The site on ribonuclease P protein component from Psychroflexus poses a mixed chemical problem: a binder must cover nonpolar side chains amid many positively charged lysines and arginines. All structures and outcomes here are computed predictions, plausible but untested by experiment.

Target sequence: MAKQTIYKTERLKSRKAIDRLFSQRQFNKAFPLKLQYEITTNTHHQFAVVVPKRLHKHAVDRNKIKRQIREAFRLQKHELQQKVHFNMMFIYTSPQQLQFEQIFKAVKRHISFLNQLKS

Starting minibinder: GREELIELIRKILKFLKKVPRKEMARKAEEFVDNASAEDFEIYLLALFDADDDDDDDDDEKEEFAEYATEFFKMLQDMSKEDVLEAFKEVFNE

Each candidate changes the binder and is compared with the running best. Changes carry forward only where stated.

## Candidate 1

Problem: What does changing glutamate 66 to aspartate do?

Solution: It is predicted to stabilize the complex and is kept. The shorter acid retains its salt bridge to target Lys53 and now also rests against it, suggesting a closer fit.

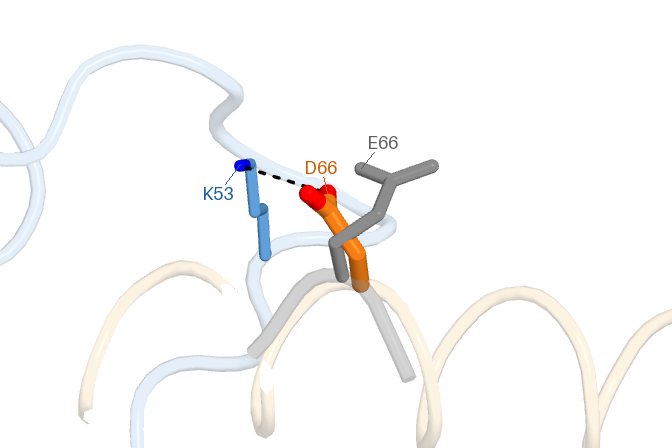
Glutamate 66 to aspartate beside target Lys53, with the old side chain gray, the new orange and the target blue. Dashes in these pictures mark polar contacts in a single prediction; the text goes by what most predictions agree on, which may be fewer bonds.

## Candidate 2

Problem: What follows from phenylalanine 40 to tyrosine with alanine 46 to glutamate?

Solution: Strong destabilization is predicted. Tyr40 increases contact with target Phe22, while Glu46 inherits alanine's nonpolar neighbours, target Ile18 and Met89. Burying a charge is the likely cost, though neither change is isolated.

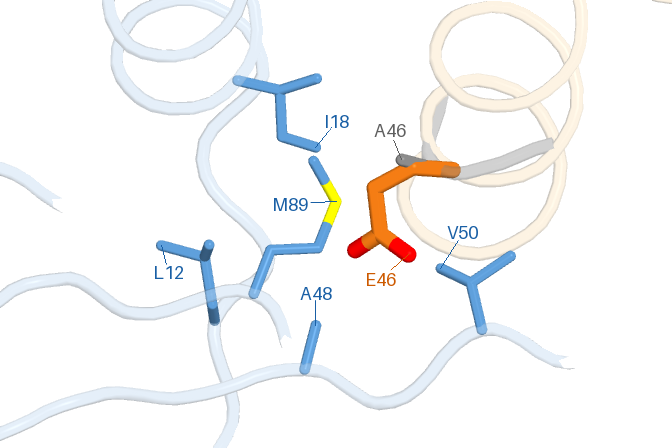
Alanine 46 to glutamate near target Ile18 and Met89.

## Candidate 3

Problem: How do glutamate 30 to glutamine and glutamate 38 to histidine fare?

Solution: They are predicted to destabilize the complex. Position 30 loses its hydrogen bond to target Ser23, and position 38 trades a salt bridge with target Arg54 for a hydrogen bond. Either could matter.

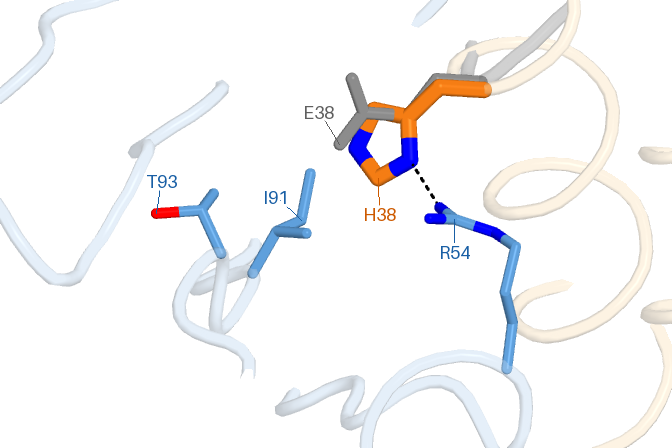
Glutamate 38 to histidine near target Arg54.

## Candidate 4

Problem: What about aspartate 51 to isoleucine with alanine 65 to leucine?

Solution: The pair is predicted to stabilize the complex and carries forward. Position 51 gives up a salt bridge to target Arg15. Leu65 touches target Lys53 as alanine did, perhaps covering more of it, but the credit cannot be divided.

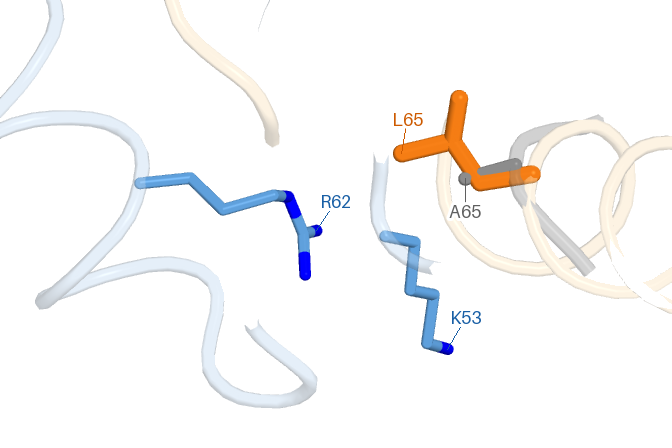
Alanine 65 to leucine near target Lys53 and Arg62.

## Candidate 5

Problem: What comes of glutamate 30 to aspartate with glutamate 38 to glutamine?

Solution: The predicted complex is less stable. Asp30 swaps a hydrogen bond to target Ser23 for a salt bridge to target Arg25, while Gln38 loses the bridge to target Arg54. The gain apparently does not cover the losses.

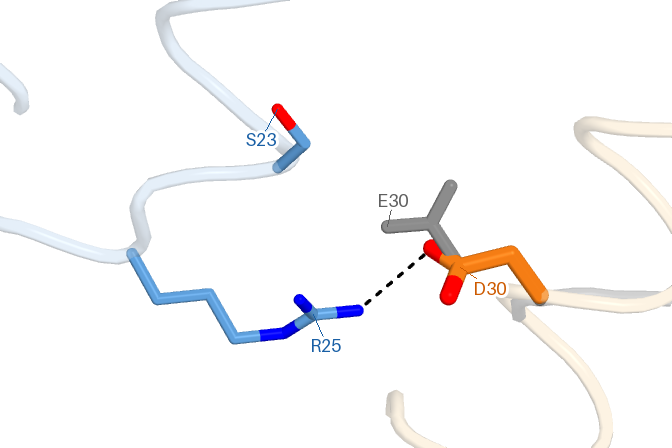
Glutamate 30 to aspartate near target Ser23 and Arg25.

## Candidate 6

Problem: How do aspartate 39 to alanine and glutamate 62 to glycine fare?

Solution: They are predicted to destabilize the complex greatly. Salt bridges vanish from position 39 to target Lys34 and from position 62 to target Lys53 and Arg62. Glycine may also loosen the binder's helix.

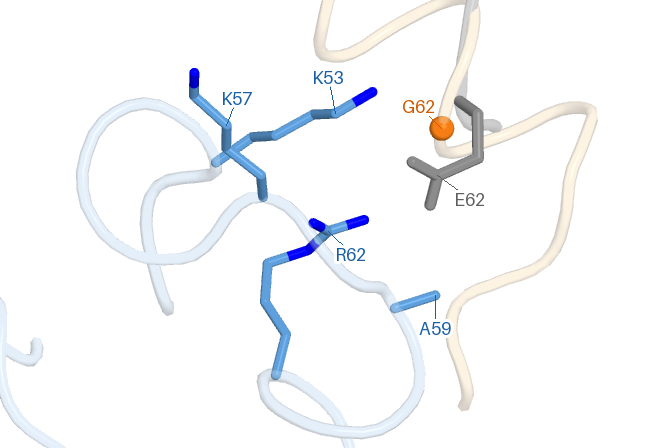
Glutamate 62 to glycine near target Lys53 and Arg62.

## Candidate 7

Problem: What follows from lysine 27 to arginine with glutamate 62 to valine?

Solution: A large destabilization is predicted. Arg27 gains a salt bridge to target Asp19, but Val62 only grazes target Lys53 and Arg62. Losing those two bridges again points to Glu62, although it is never changed alone.

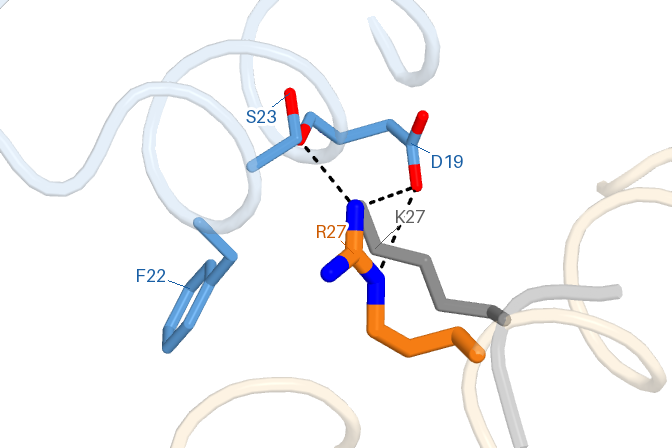
Lysine 27 to arginine near target Asp19, Phe22 and Ser23.

## Candidate 8

Problem: What does lysine 27 to asparagine do?

Solution: This is predicted to destabilize the complex sharply. Asparagine still hydrogen-bonds to target Asp19, but no longer lies against it or bonds to target Ser23. It is probably too short.

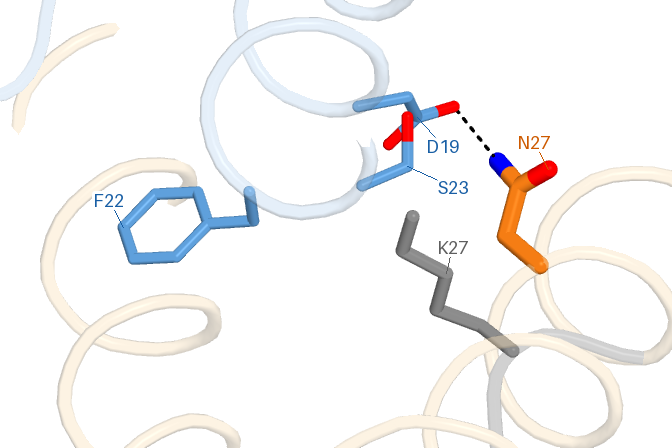
Lysine 27 to asparagine near target Asp19 and Ser23.

## Candidate 9

Problem: What about alanine 46 to arginine with leucine 65 to tryptophan?

Solution: Severe destabilization is predicted, with no reliable binding arrangement to inspect. Arginine may not fit alanine's space against target Ile18 and Met89, but that is conjecture.

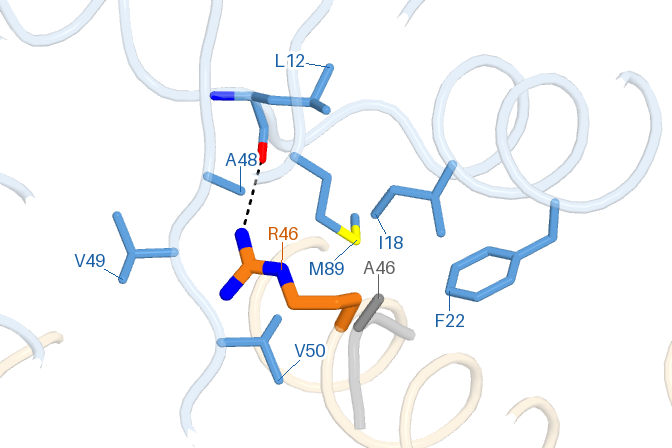
Alanine 46 to arginine with target Ile18 and Met89.

## Candidate 10

Problem: What does leucine 65 to tryptophan do alone?

Solution: It is predicted to destabilize the complex strongly. Trp65 still touches target Lys53, but binder Glu41, Leu45 and Asp66 lose packing against target Arg54, Pro52 and Lys53, respectively. The bulky ring may push this loop away.

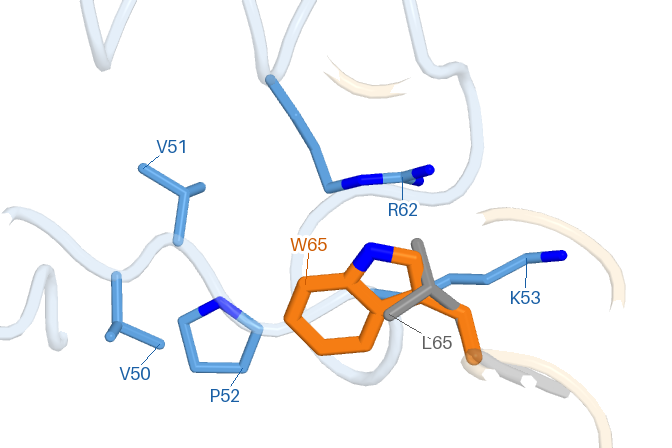
Leucine 65 to tryptophan near target Pro52 and Lys53.

## Candidate 11

Problem: How do aspartate 49 to glutamine and aspartate 52 to serine fare?

Solution: Stabilization is predicted, and both join the running best. Each retains a backbone hydrogen bond to target Lys13. Gln49 adds hydrogen bonds to the target's Val49 backbone and Lys66. Its amide can both donate and accept, a plausible advantage, though Ser52 may contribute.

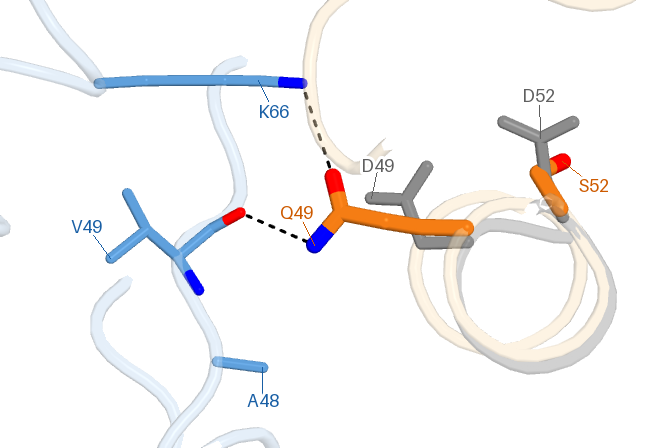
Aspartate 49 to glutamine and aspartate 52 to serine, with target Val49 and Lys66.

## Candidate 12

Problem: What comes of isoleucine 42 to threonine with alanine 50 to methionine?

Solution: Together they are predicted to destabilize the complex. The smaller, polar Thr42 keeps target Phe22 and Ile91 but loses target Val50 and Pro52. Met50 spreads from target Lys13 onto neighbouring residues. Either change could be responsible.

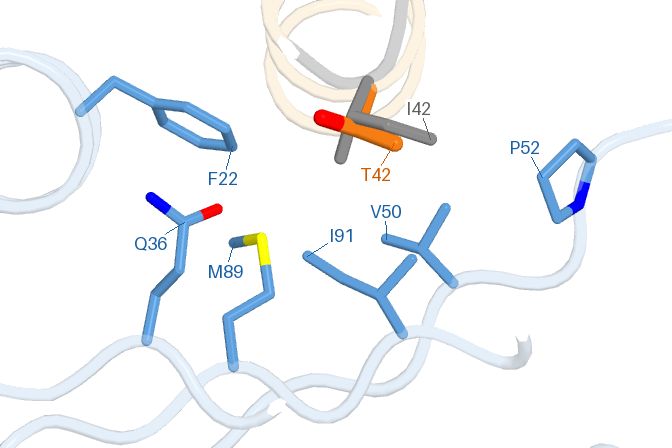
Isoleucine 42 to threonine near target Phe22, Val50, Pro52 and Ile91.

## Candidate 13

Problem: What does threonine 69 to asparagine do?

Solution: Predicted stability falls. Asn69 still touches target Arg54 but lacks threonine's hydrogen bond to its backbone, the likely cost.

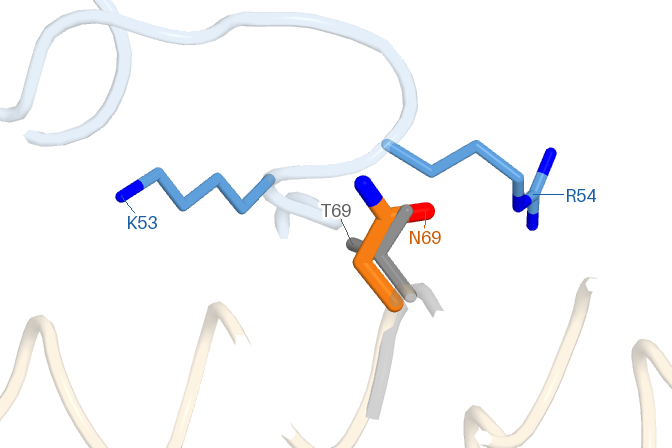
Threonine 69 to asparagine near target Lys53 and Arg54.

## Candidate 14

Problem: How does tyrosine 43 to lysine fare?

Solution: It is predicted to destabilize the complex greatly. A salt bridge replaces the hydrogen bond to target Asp19, but contact with target Ile18 disappears. A flexible chain probably covers this nonpolar patch less well than a ring.

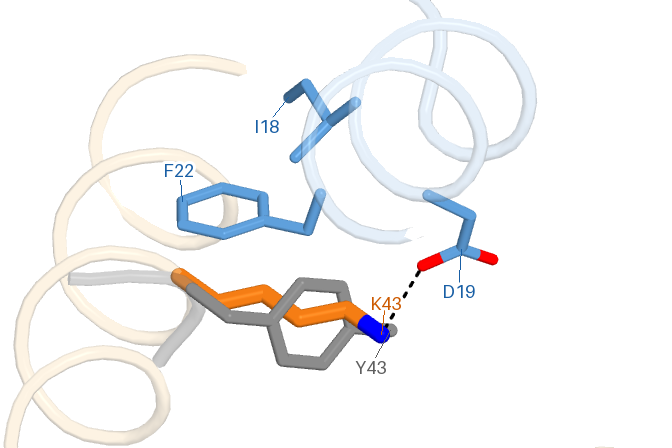
Tyrosine 43 to lysine near target Ile18, Asp19 and Phe22.

## Candidate 15

Problem: What about lysine 27 to methionine with leucine 65 to alanine?

Solution: Predicted stability is about unchanged. Met27 loses lysine's hydrogen bonds but, unlike asparagine, still lies against target Asp19, and Ala65 still touches target Lys53. Length may matter more than charge at position 27, although the changes could offset each other.

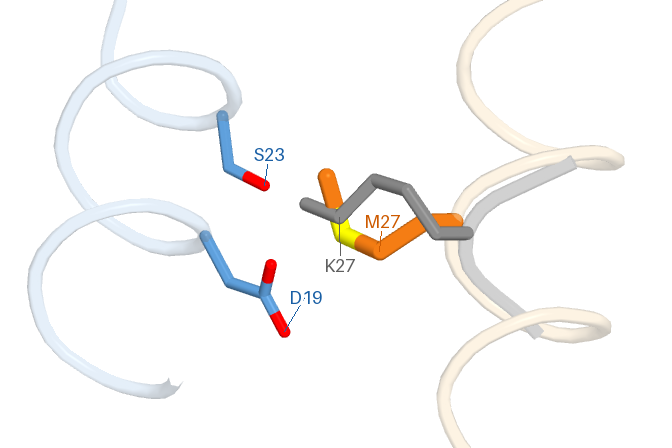
Lysine 27 to methionine near target Asp19 and Ser23.

## Candidate 16

Problem: What does alanine 50 to methionine do alone?

Solution: Destabilization is predicted. Methionine adds contacts with target Ser14, Arg15 and Ile18, but binder Leu47 and Ile51 lose theirs with that arginine, and binder Gln49 loses its bond to target Lys13. The larger side chain seems to displace its neighbours.

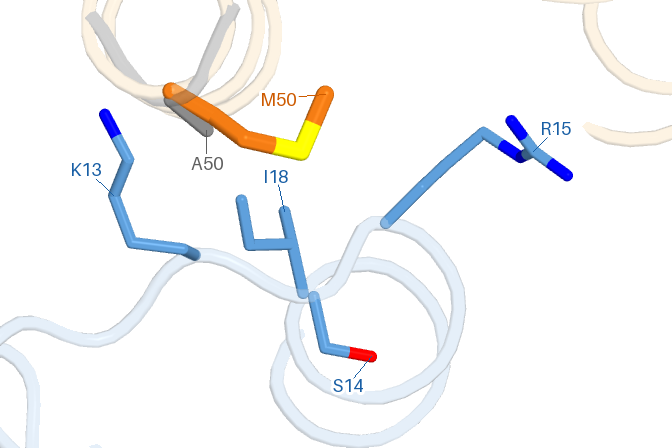
Alanine 50 to methionine near target Lys13, Arg15 and Ile18.

## Candidate 17

Problem: What follows from methionine 24 to valine?

Solution: The predicted effect is neutral. Neither side chain makes lasting contact with the target.

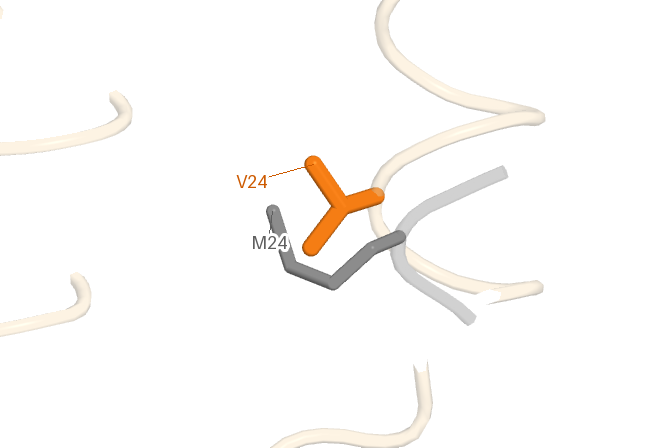
Methionine 24 to valine, with no target residue close enough to draw.

## Candidate 18

Problem: How does phenylalanine 31 to isoleucine fare?

Solution: The complex is predicted to be about as stable as before. Position 31 loses its contact with target Phe22, which therefore seems dispensable.

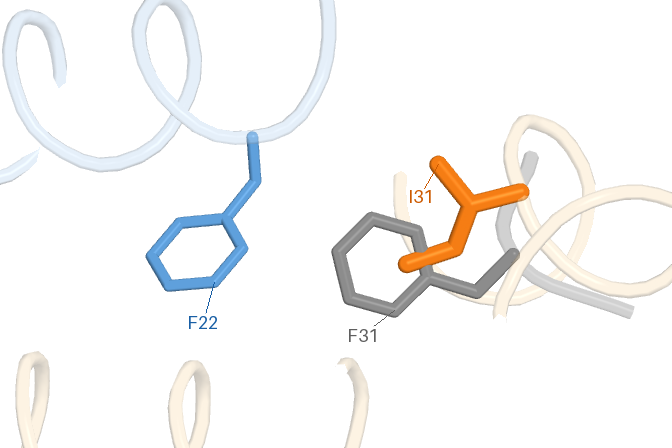
Phenylalanine 31 to isoleucine near target Phe22.

## What this target wants

The overall best is candidate 11, predicted to form a far more stable complex than the starting design. It carries aspartate 49 to glutamine, aspartate 51 to isoleucine, aspartate 52 to serine, alanine 65 to leucine and glutamate 66 to aspartate.

Final sequence: GREELIELIRKILKFLKKVPRKEMARKAEEFVDNASAEDFEIYLLALFQAISDDDDDDDEKEEFLDYATEFFKMLQDMSKEDVLEAFKEVFNE

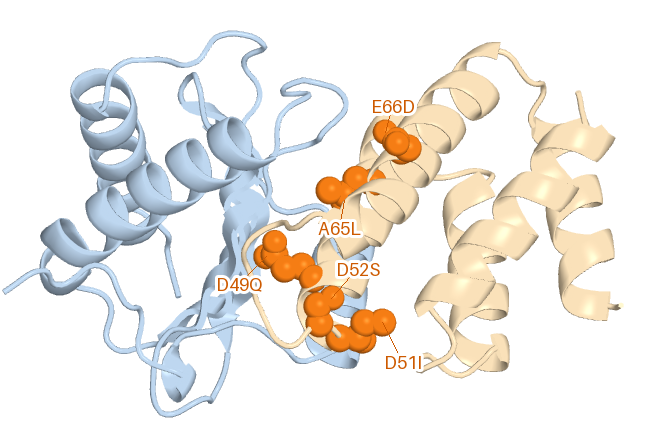
The final complex, with the target pale blue, the binder pale orange and changed side chains as orange spheres.

The predictions favor a nonpolar centre on the binder's third helix: Ile42 and aromatic Tyr43 over the patch around target Phe22, with small alanines at 46 and 50. Around it, they favor acids at 62 and 66 facing target Lys53, and hydrogen bonds from Gln49 and Thr69 to the target's backbone. Binder position 27 appears to need a long side chain, and 65 accepts leucine or alanine. The evidence for positions 42, 46, 49 and 62 comes only from paired changes.

The predictions argue against charge or bulk at 46, methionine at 50, tryptophan at 65, and removing the acid at 62. An added contact or salt bridge is not expected to help when it costs the close fit already present.